# Fitting a minibinder to the arginine-rich face of uS15

One arginine of the target, small ribosomal subunit protein uS15, stood out in the starting complex, with binder side chains packed against it and an aspartate paired with its charge. Beside it lay a hydrophobic patch ringed by more basic residues.

Target sequence: MALSAQEKDAIVKEHQTSETDTGSPEVQIALLTANINKLQGHFADHKQDHHSRRGLIRMVNQRRKLLDYLKGKDVNRYAALIQKLGLRR

Starting minibinder, 94 residues: MSKKEVFEEFKKLLDKIEKYGPDEGLDASTLDDIDILLSVAIDALESGDKETLKEAVEAVELDYDKMVKYLKKKSEKDLKRFLELFRLSKEIVQ

All structures and binding changes here were computed rather than measured, reflecting how a prediction judged each variant's interface.

That arginine was Arg53, and the patch comprised target Leu56, Ile57 and Val60. The binder laid helix 2 across the patch, while helix 3 offered acidic side chains to target Arg54, Arg58 and Arg64. Each design was made from the best design so far.

## A28L, S47E and T52Y

Computed binding went down with A28L, S47E and T52Y. In the binder, loop residue Leu28 reached target Arg89 as well as Arg88, Glu47 on helix 2 replaced a hydrogen bond to target Arg53 with a salt bridge, and Tyr52 on helix 3 added packing against target Ile57. These apparent gains did not explain the decline.

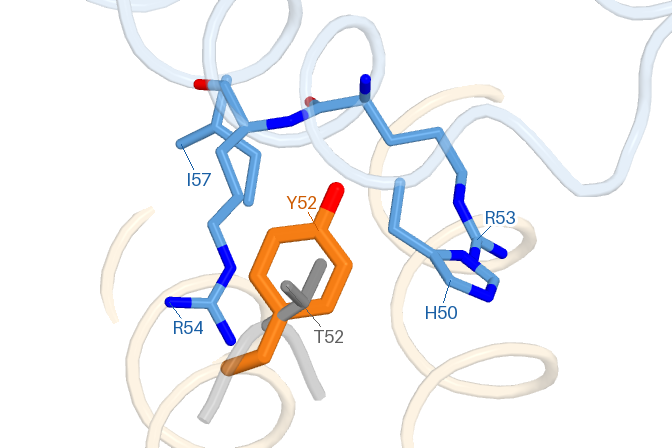
T52Y, with the old side chain gray, the new one orange, and target His50, Arg53, Arg54 and Ile57 blue. These views use one predicted model apiece and draw its polar contacts as dashes; the text follows the consensus of the predictions, so the two can differ.

## D63E

D63E left computed binding about where it was. Lengthening this helix 3 acid cost its salt bridge to target Arg64, but binder Asp27 and Ser29 picked up that arginine, perhaps compensating. The mutation was not kept.

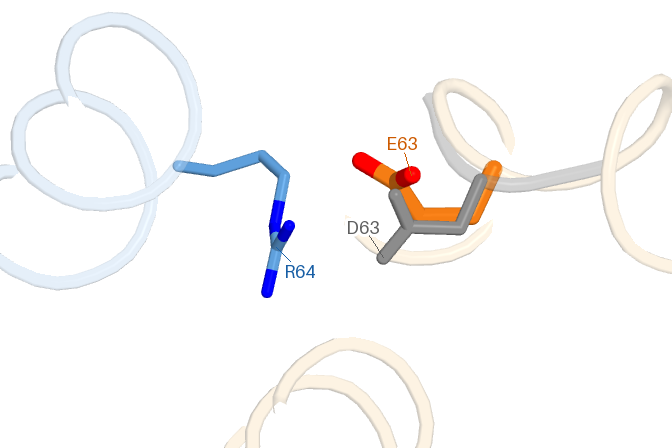
D63E beside target Arg64.

## G25E and D43L

With G25E and D43L, computed binding held level. Binder loop position 25 had no lasting contact either way. On helix 2, Asp43 had only grazed the target, whereas leucine settled against target Phe43 and Lys47. The extra packing brought no net benefit, and neither mutation was retained.

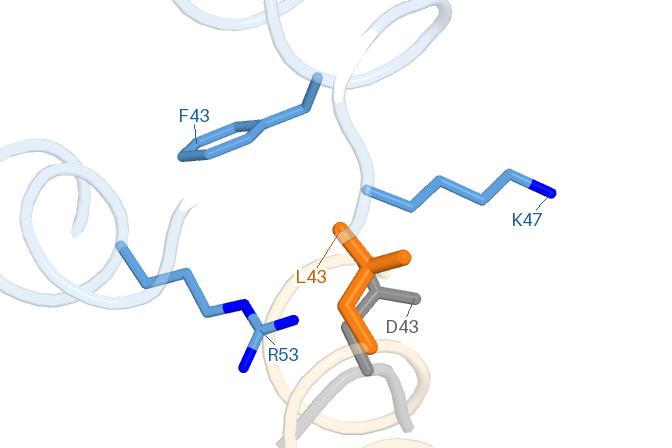
D43L with target Phe43, Lys47 and Arg53.

## L62V

L62V made no appreciable difference to computed binding. Valine on helix 3 leaned against target Arg64 as leucine had, suggesting that a shorter hydrophobic side chain could serve here. The starting sequence remained the best design so far.

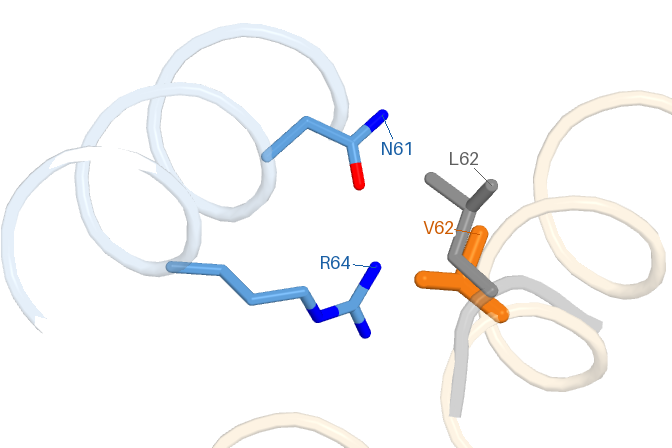
L62V near target Asn61 and Arg64.

## D33S, A44K and A59V

Together, D33S, A44K and A59V sent computed binding down. On helix 2, Ser33 hydrogen-bonded to target Arg63, whose salt bridge passed to binder Asp32. Binder Lys44 reached target His50 and Arg53, and Val59 on helix 3 met target Asn61. Binder Ser47 and Thr52 lost contacts with Arg53, a possible cost, though no single mutation could be blamed.

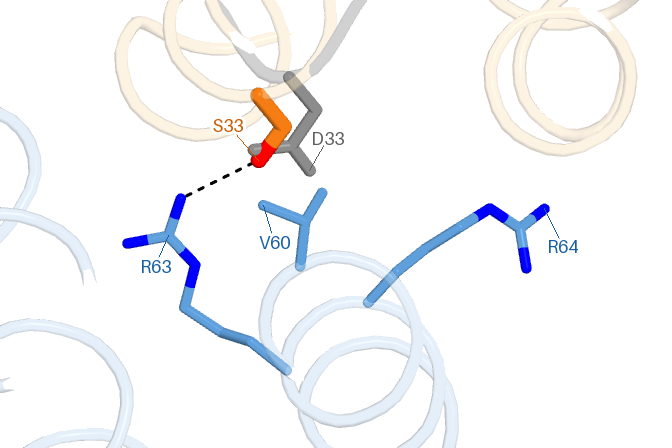
D33S with target Val60, Arg63 and Arg64.

## D33W and K66Y

Computed binding went down sharply with D33W and K66Y. Binder Asp33 had paired with target Arg63, and Lys66 on helix 3 with target Asp68. Neutral aromatics could preserve neither salt bridge, but the binder could not be placed reliably, so their actual contacts remained unknown.

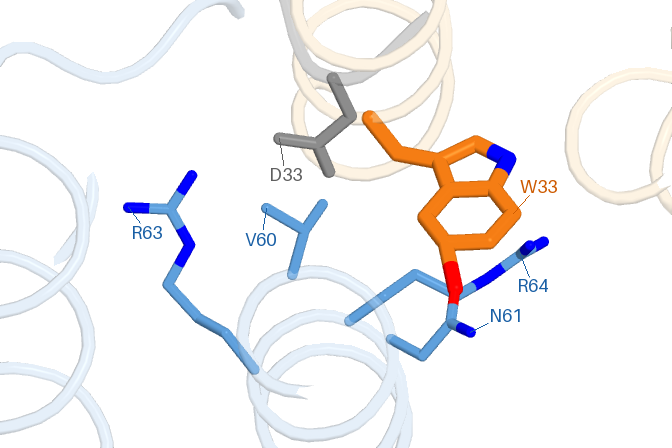
D33W with target Val60, Asn61, Arg63 and Arg64.

## D43E and D49H

The pair D43E and D49H left computed binding essentially unchanged. Binder loop residue 49 gave up its salt bridge to target Arg53 and rested against target His50, while binder Glu43 formed a new bridge to Arg53. One acid may simply have stood in for another. The starting design stayed in place.

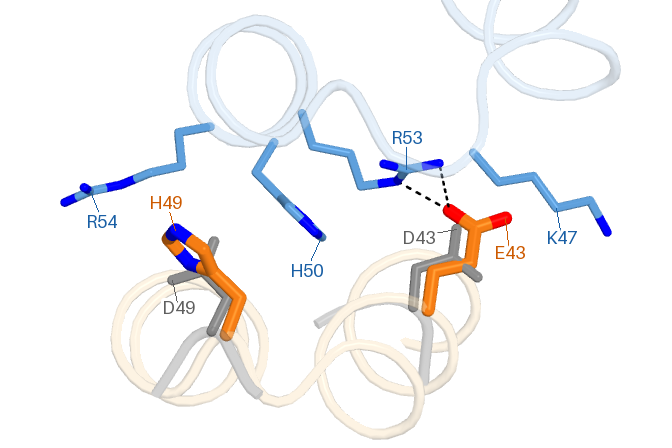
D43E and D49H among target Lys47, His50, Arg53 and Arg54.

## A56N and A59Y

A56N and A59Y lowered computed binding. Both helix 3 alanines had sat at the fringe of target Ile57. Asn56 stayed marginal, while Tyr59 lay against target Ile57 and Asn61. As with valine earlier, extra bulk at binder position 59 accompanied a decline, hinting at limited room.

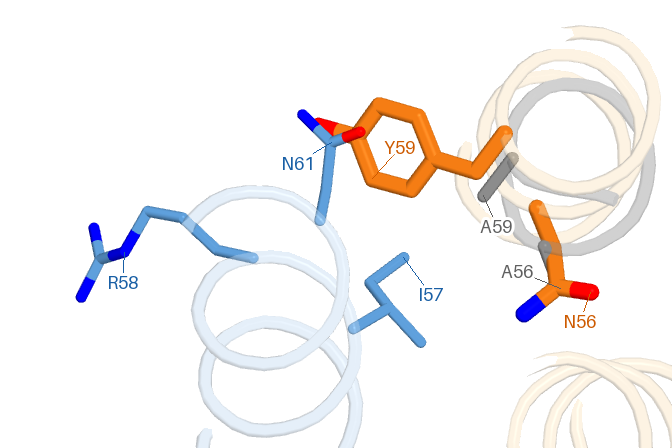
A59Y and A56N near target Ile57, Arg58 and Asn61.

## E24K and G25E

Computed binding hardly moved with E24K and G25E, and both were dropped. Binder loop residue 24 kept its hydrogen bond to target Lys71 despite the charge reversal, reasonably enough for a backbone interaction. Binder Glu25 again found no stable partner.

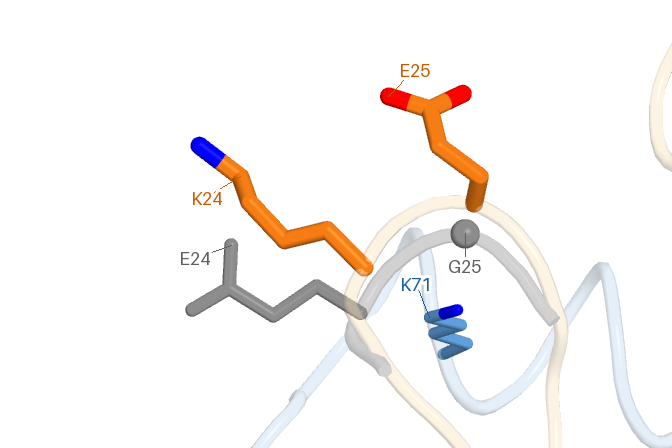
E24K and G25E with target Lys71.

## E24I

With E24I, computed binding went up, giving a new best design so far. The loop's backbone bond to target Lys71 disappeared, and isoleucine made no persistent contact of its own. Elsewhere, binder Asp49 gained packing and a hydrogen bond with target His50. The effect was presumably indirect, since the local contacts did not explain it.

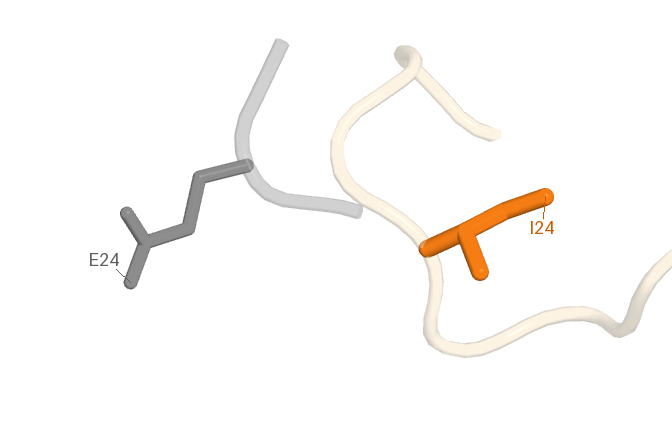
E24I, with the old binder laid onto the new pose and no target residue close enough to draw.

## E18F, I36M and L62H

Adding E18F, I36M and L62H kept computed binding about the same. Phe18 on helix 1 engaged target Arg89, and binder His62 hydrogen-bonded to target Arg64. On helix 2, Met36 exchanged target Leu56 for Val60 and the target's own Ile36, while binder Leu37 lost Val60. Gains and losses may have balanced, and none of these mutations was kept.

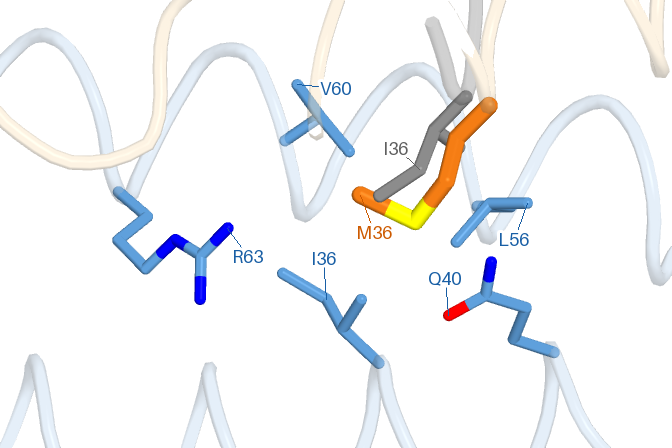
Binder I36M with target Ile36, Gln40, Leu56, Val60 and Arg63.

## D33Y and E51K

D33Y and E51K brought computed binding down. Binder Tyr33 touched target Val60, Asn61 and Arg64, leaving Arg63 to binder Asp32. On helix 3, Lys51 put a positive charge beside target Arg54, where glutamate had made a salt bridge. Repulsion was one plausible cause, and reduced packing by binder Ile36 and Leu37 another.

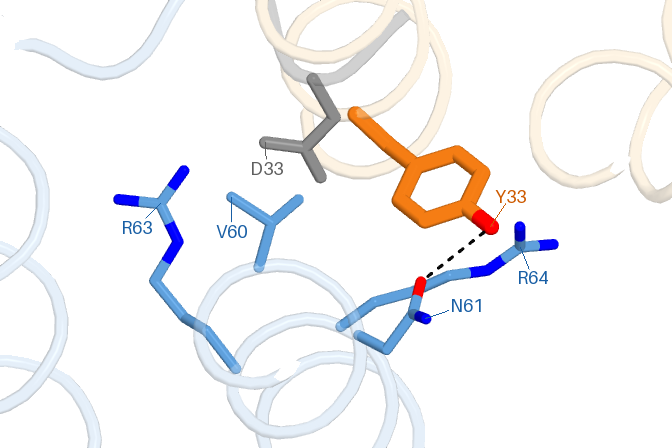
D33Y among target Val60, Asn61, Arg63 and Arg64.

## D33S and I36T

Computed binding rose with D33S and I36T, and both joined E24I. Binder Ser33 largely withdrew from target Val60 and Arg63, and binder Asp32 took over the salt bridge. Thr36 preserved the binder's packing against target Gln40 and Leu56 and added a hydrogen bond to Gln40, a partner suited to its hydroxyl. D33S had earlier been part of a decline, so its context probably mattered.

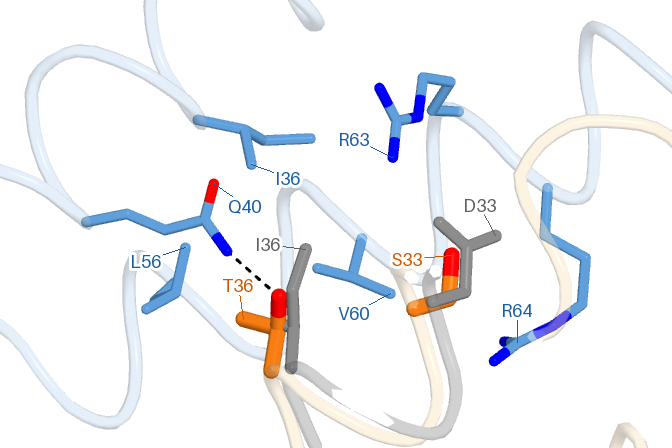
Binder I36T and D33S with target Gln40, Leu56, Val60 and Arg63.

## A28Q, T30Y and K66W

A28Q, T30Y and K66W took computed binding down. Binder Gln28 lost alanine's contacts with target Tyr78 and Ile82, and Tyr30 on helix 2 left target Arg89 for Arg64 and Asp68. Binder Trp66 found nothing to replace the salt bridge to Asp68. The whole pose shifted, further obscuring each mutation's part.

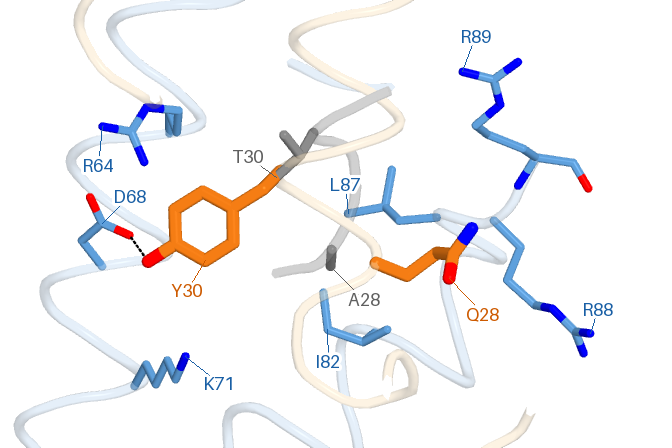
A28Q and T30Y with target Arg64, Asp68, Ile82, Leu87, Arg88 and Arg89.

## T30E and K66R

Computed binding fell with T30E and K66R. Binder Arg66 preserved the salt bridge to target Asp68, but Glu30 brought its own negative charge near that aspartate and lost the backbone bond to target Arg89. Both replacements of binder Thr30 had broken that bond and pulled residue 28 off target Ile82, which suggested a shared cost.

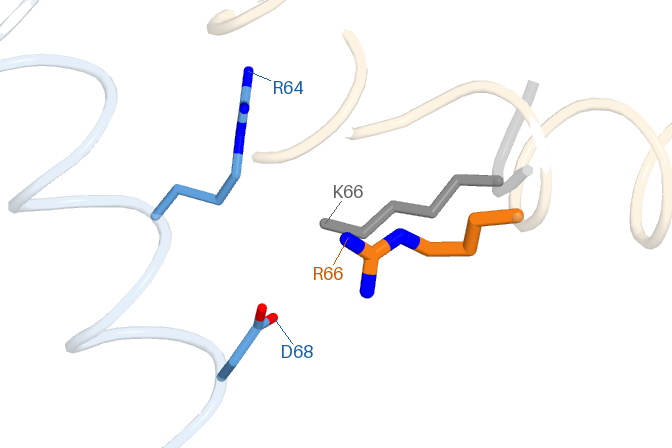
K66R with target Arg64 and Asp68.

## L37H and L62V

After L37H and L62V, computed binding went down. His37 on helix 2 still covered target Ile57 and Val60 and hydrogen-bonded to Asn61, but binder Val62 lost target Arg64, and binder Thr36 lost target Gln40. Since L62V alone had been neutral in the starting design, a polar ring on the hydrophobic patch seemed the likelier cause.

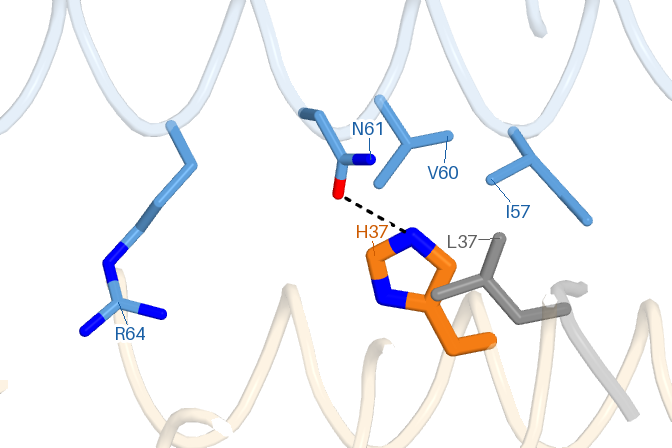
L37H with target Ile57, Val60, Asn61 and Arg64.

## A28P and V40E

The combination of A28P and V40E reduced computed binding. Binder Pro28 kept target Ile82 but lost the backbone bond to target Tyr78. On helix 2, Glu40 formed a salt bridge with target Arg53 while giving up valine's packing against Arg53 and Ile57. The ion pair may not have repaid the cost of a charge beside the hydrophobic patch.

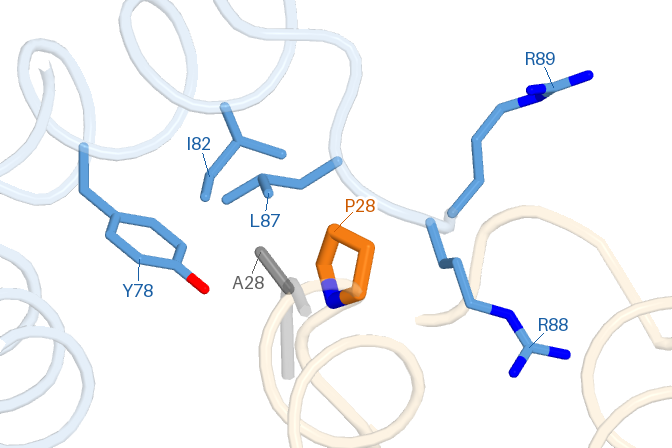
A28P near target Tyr78, Ile82, Leu87, Arg88 and Arg89.

## D32E, T36I and D43S

Computed binding went up with D32E, T36I and D43S, and all were carried forward. Along helix 2, Glu32 maintained the salt bridge to target Arg63, and the restored Ile36 traded its hydrogen bond for packing against target Val60. Ser43 replaced a salt bridge to target Arg53 with hydrogen bonds to that arginine and the target's Lys47 backbone. Binder Ser43 and Val40 both now touched target Phe43. A closer fit plausibly helped, though the credit could not be divided.

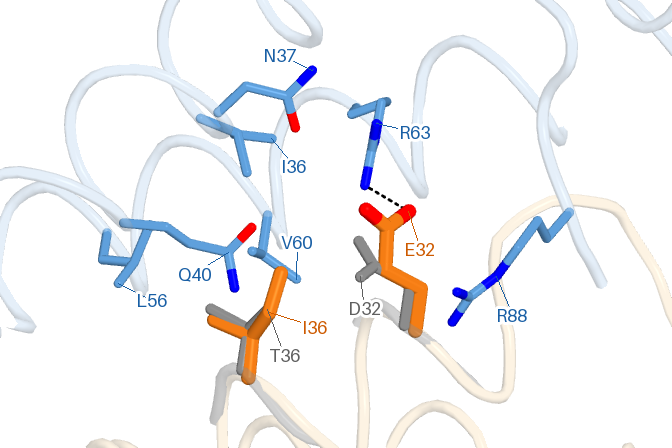
Binder T36I and D32E with target Gln40, Leu56, Val60 and Arg63.

## D27A, E32D and V40A

With D27A, E32D and V40A, computed binding dropped. Binder loop residue 27 escaped the like charge of target Asp68 but lost its salt bridge to target Lys71, while binder Asp32 still paired with target Arg63. Binder Ala40 no longer reached target Phe43, Leu56 or Ile57, a loss of packing that probably contributed.

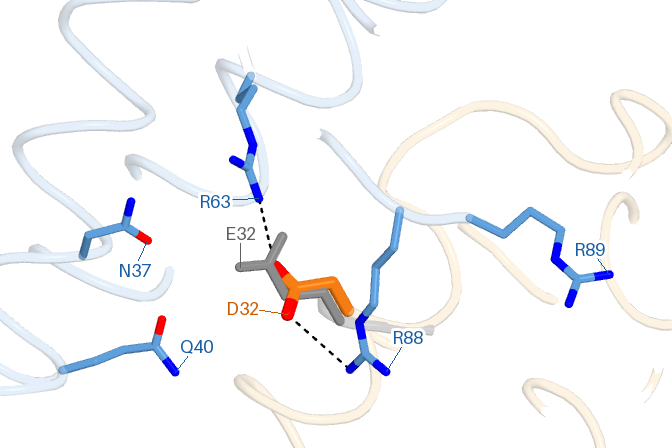
E32D with target Asn37, Gln40, Arg63, Arg88 and Arg89.

## E24I, D32E, D33S and D43S in the complex

The best design overall differed from the start by E24I, D32E, D33S and D43S. Its computed binding was far higher, and its interface was predicted with confidence.

Final sequence: MSKKEVFEEFKKLLDKIEKYGPDIGLDASTLESIDILLSVAISALESGDKETLKEAVEAVELDYDKMVKYLKKKSEKDLKRFLELFRLSKEIVQ

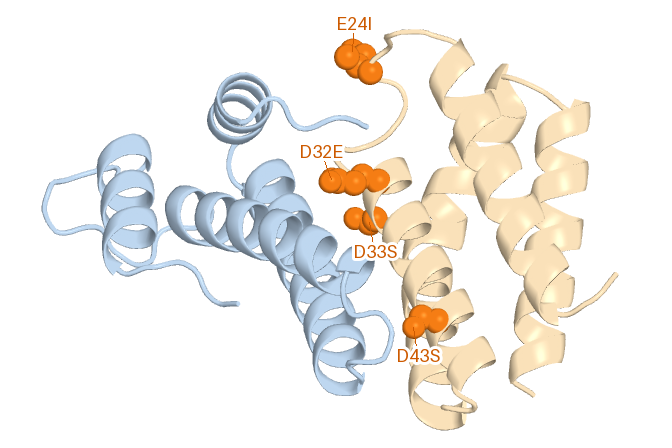
The whole final complex, with the target pale blue, the binder pale orange and side chains that differ from the start as orange spheres.

## What uS15 wanted from a binder

The predictions favored a center of medium-sized aliphatic side chains, with binder Ile36, Leu37 and Val40 covering target Phe43, Leu56, Ile57 and Val60. Threonine also served at position 36, beside target Gln40.

Around that center they favored complementary charges. Binder Asp49, Glu55, Glu32 and Asp63 paired with target Arg53, Arg54, Arg63 and Arg64 respectively, and binder Lys66 with target Asp68. Small polar serines suited binder positions 33 and 43 when nearby acids served the arginines. Toward the target's tail, binder Ala28 sat against Tyr78 and Ile82, while backbone hydrogen bonds and acids held Arg88 and Arg89. Isoleucine at binder position 24 was the only gain traceable to a single mutation, despite making no lasting contact.

The predictions disfavored designs with aromatics at binder position 33, histidine at 37, a charged or smaller residue at 40, larger residues at 28 or 59, or new like charges beside target Arg54 or Asp68. Those warnings all came from combined mutations and remained inferences. Added contacts alone often failed to raise computed binding, so the safer course was to keep the hydrophobic patch covered and its surrounding charges paired.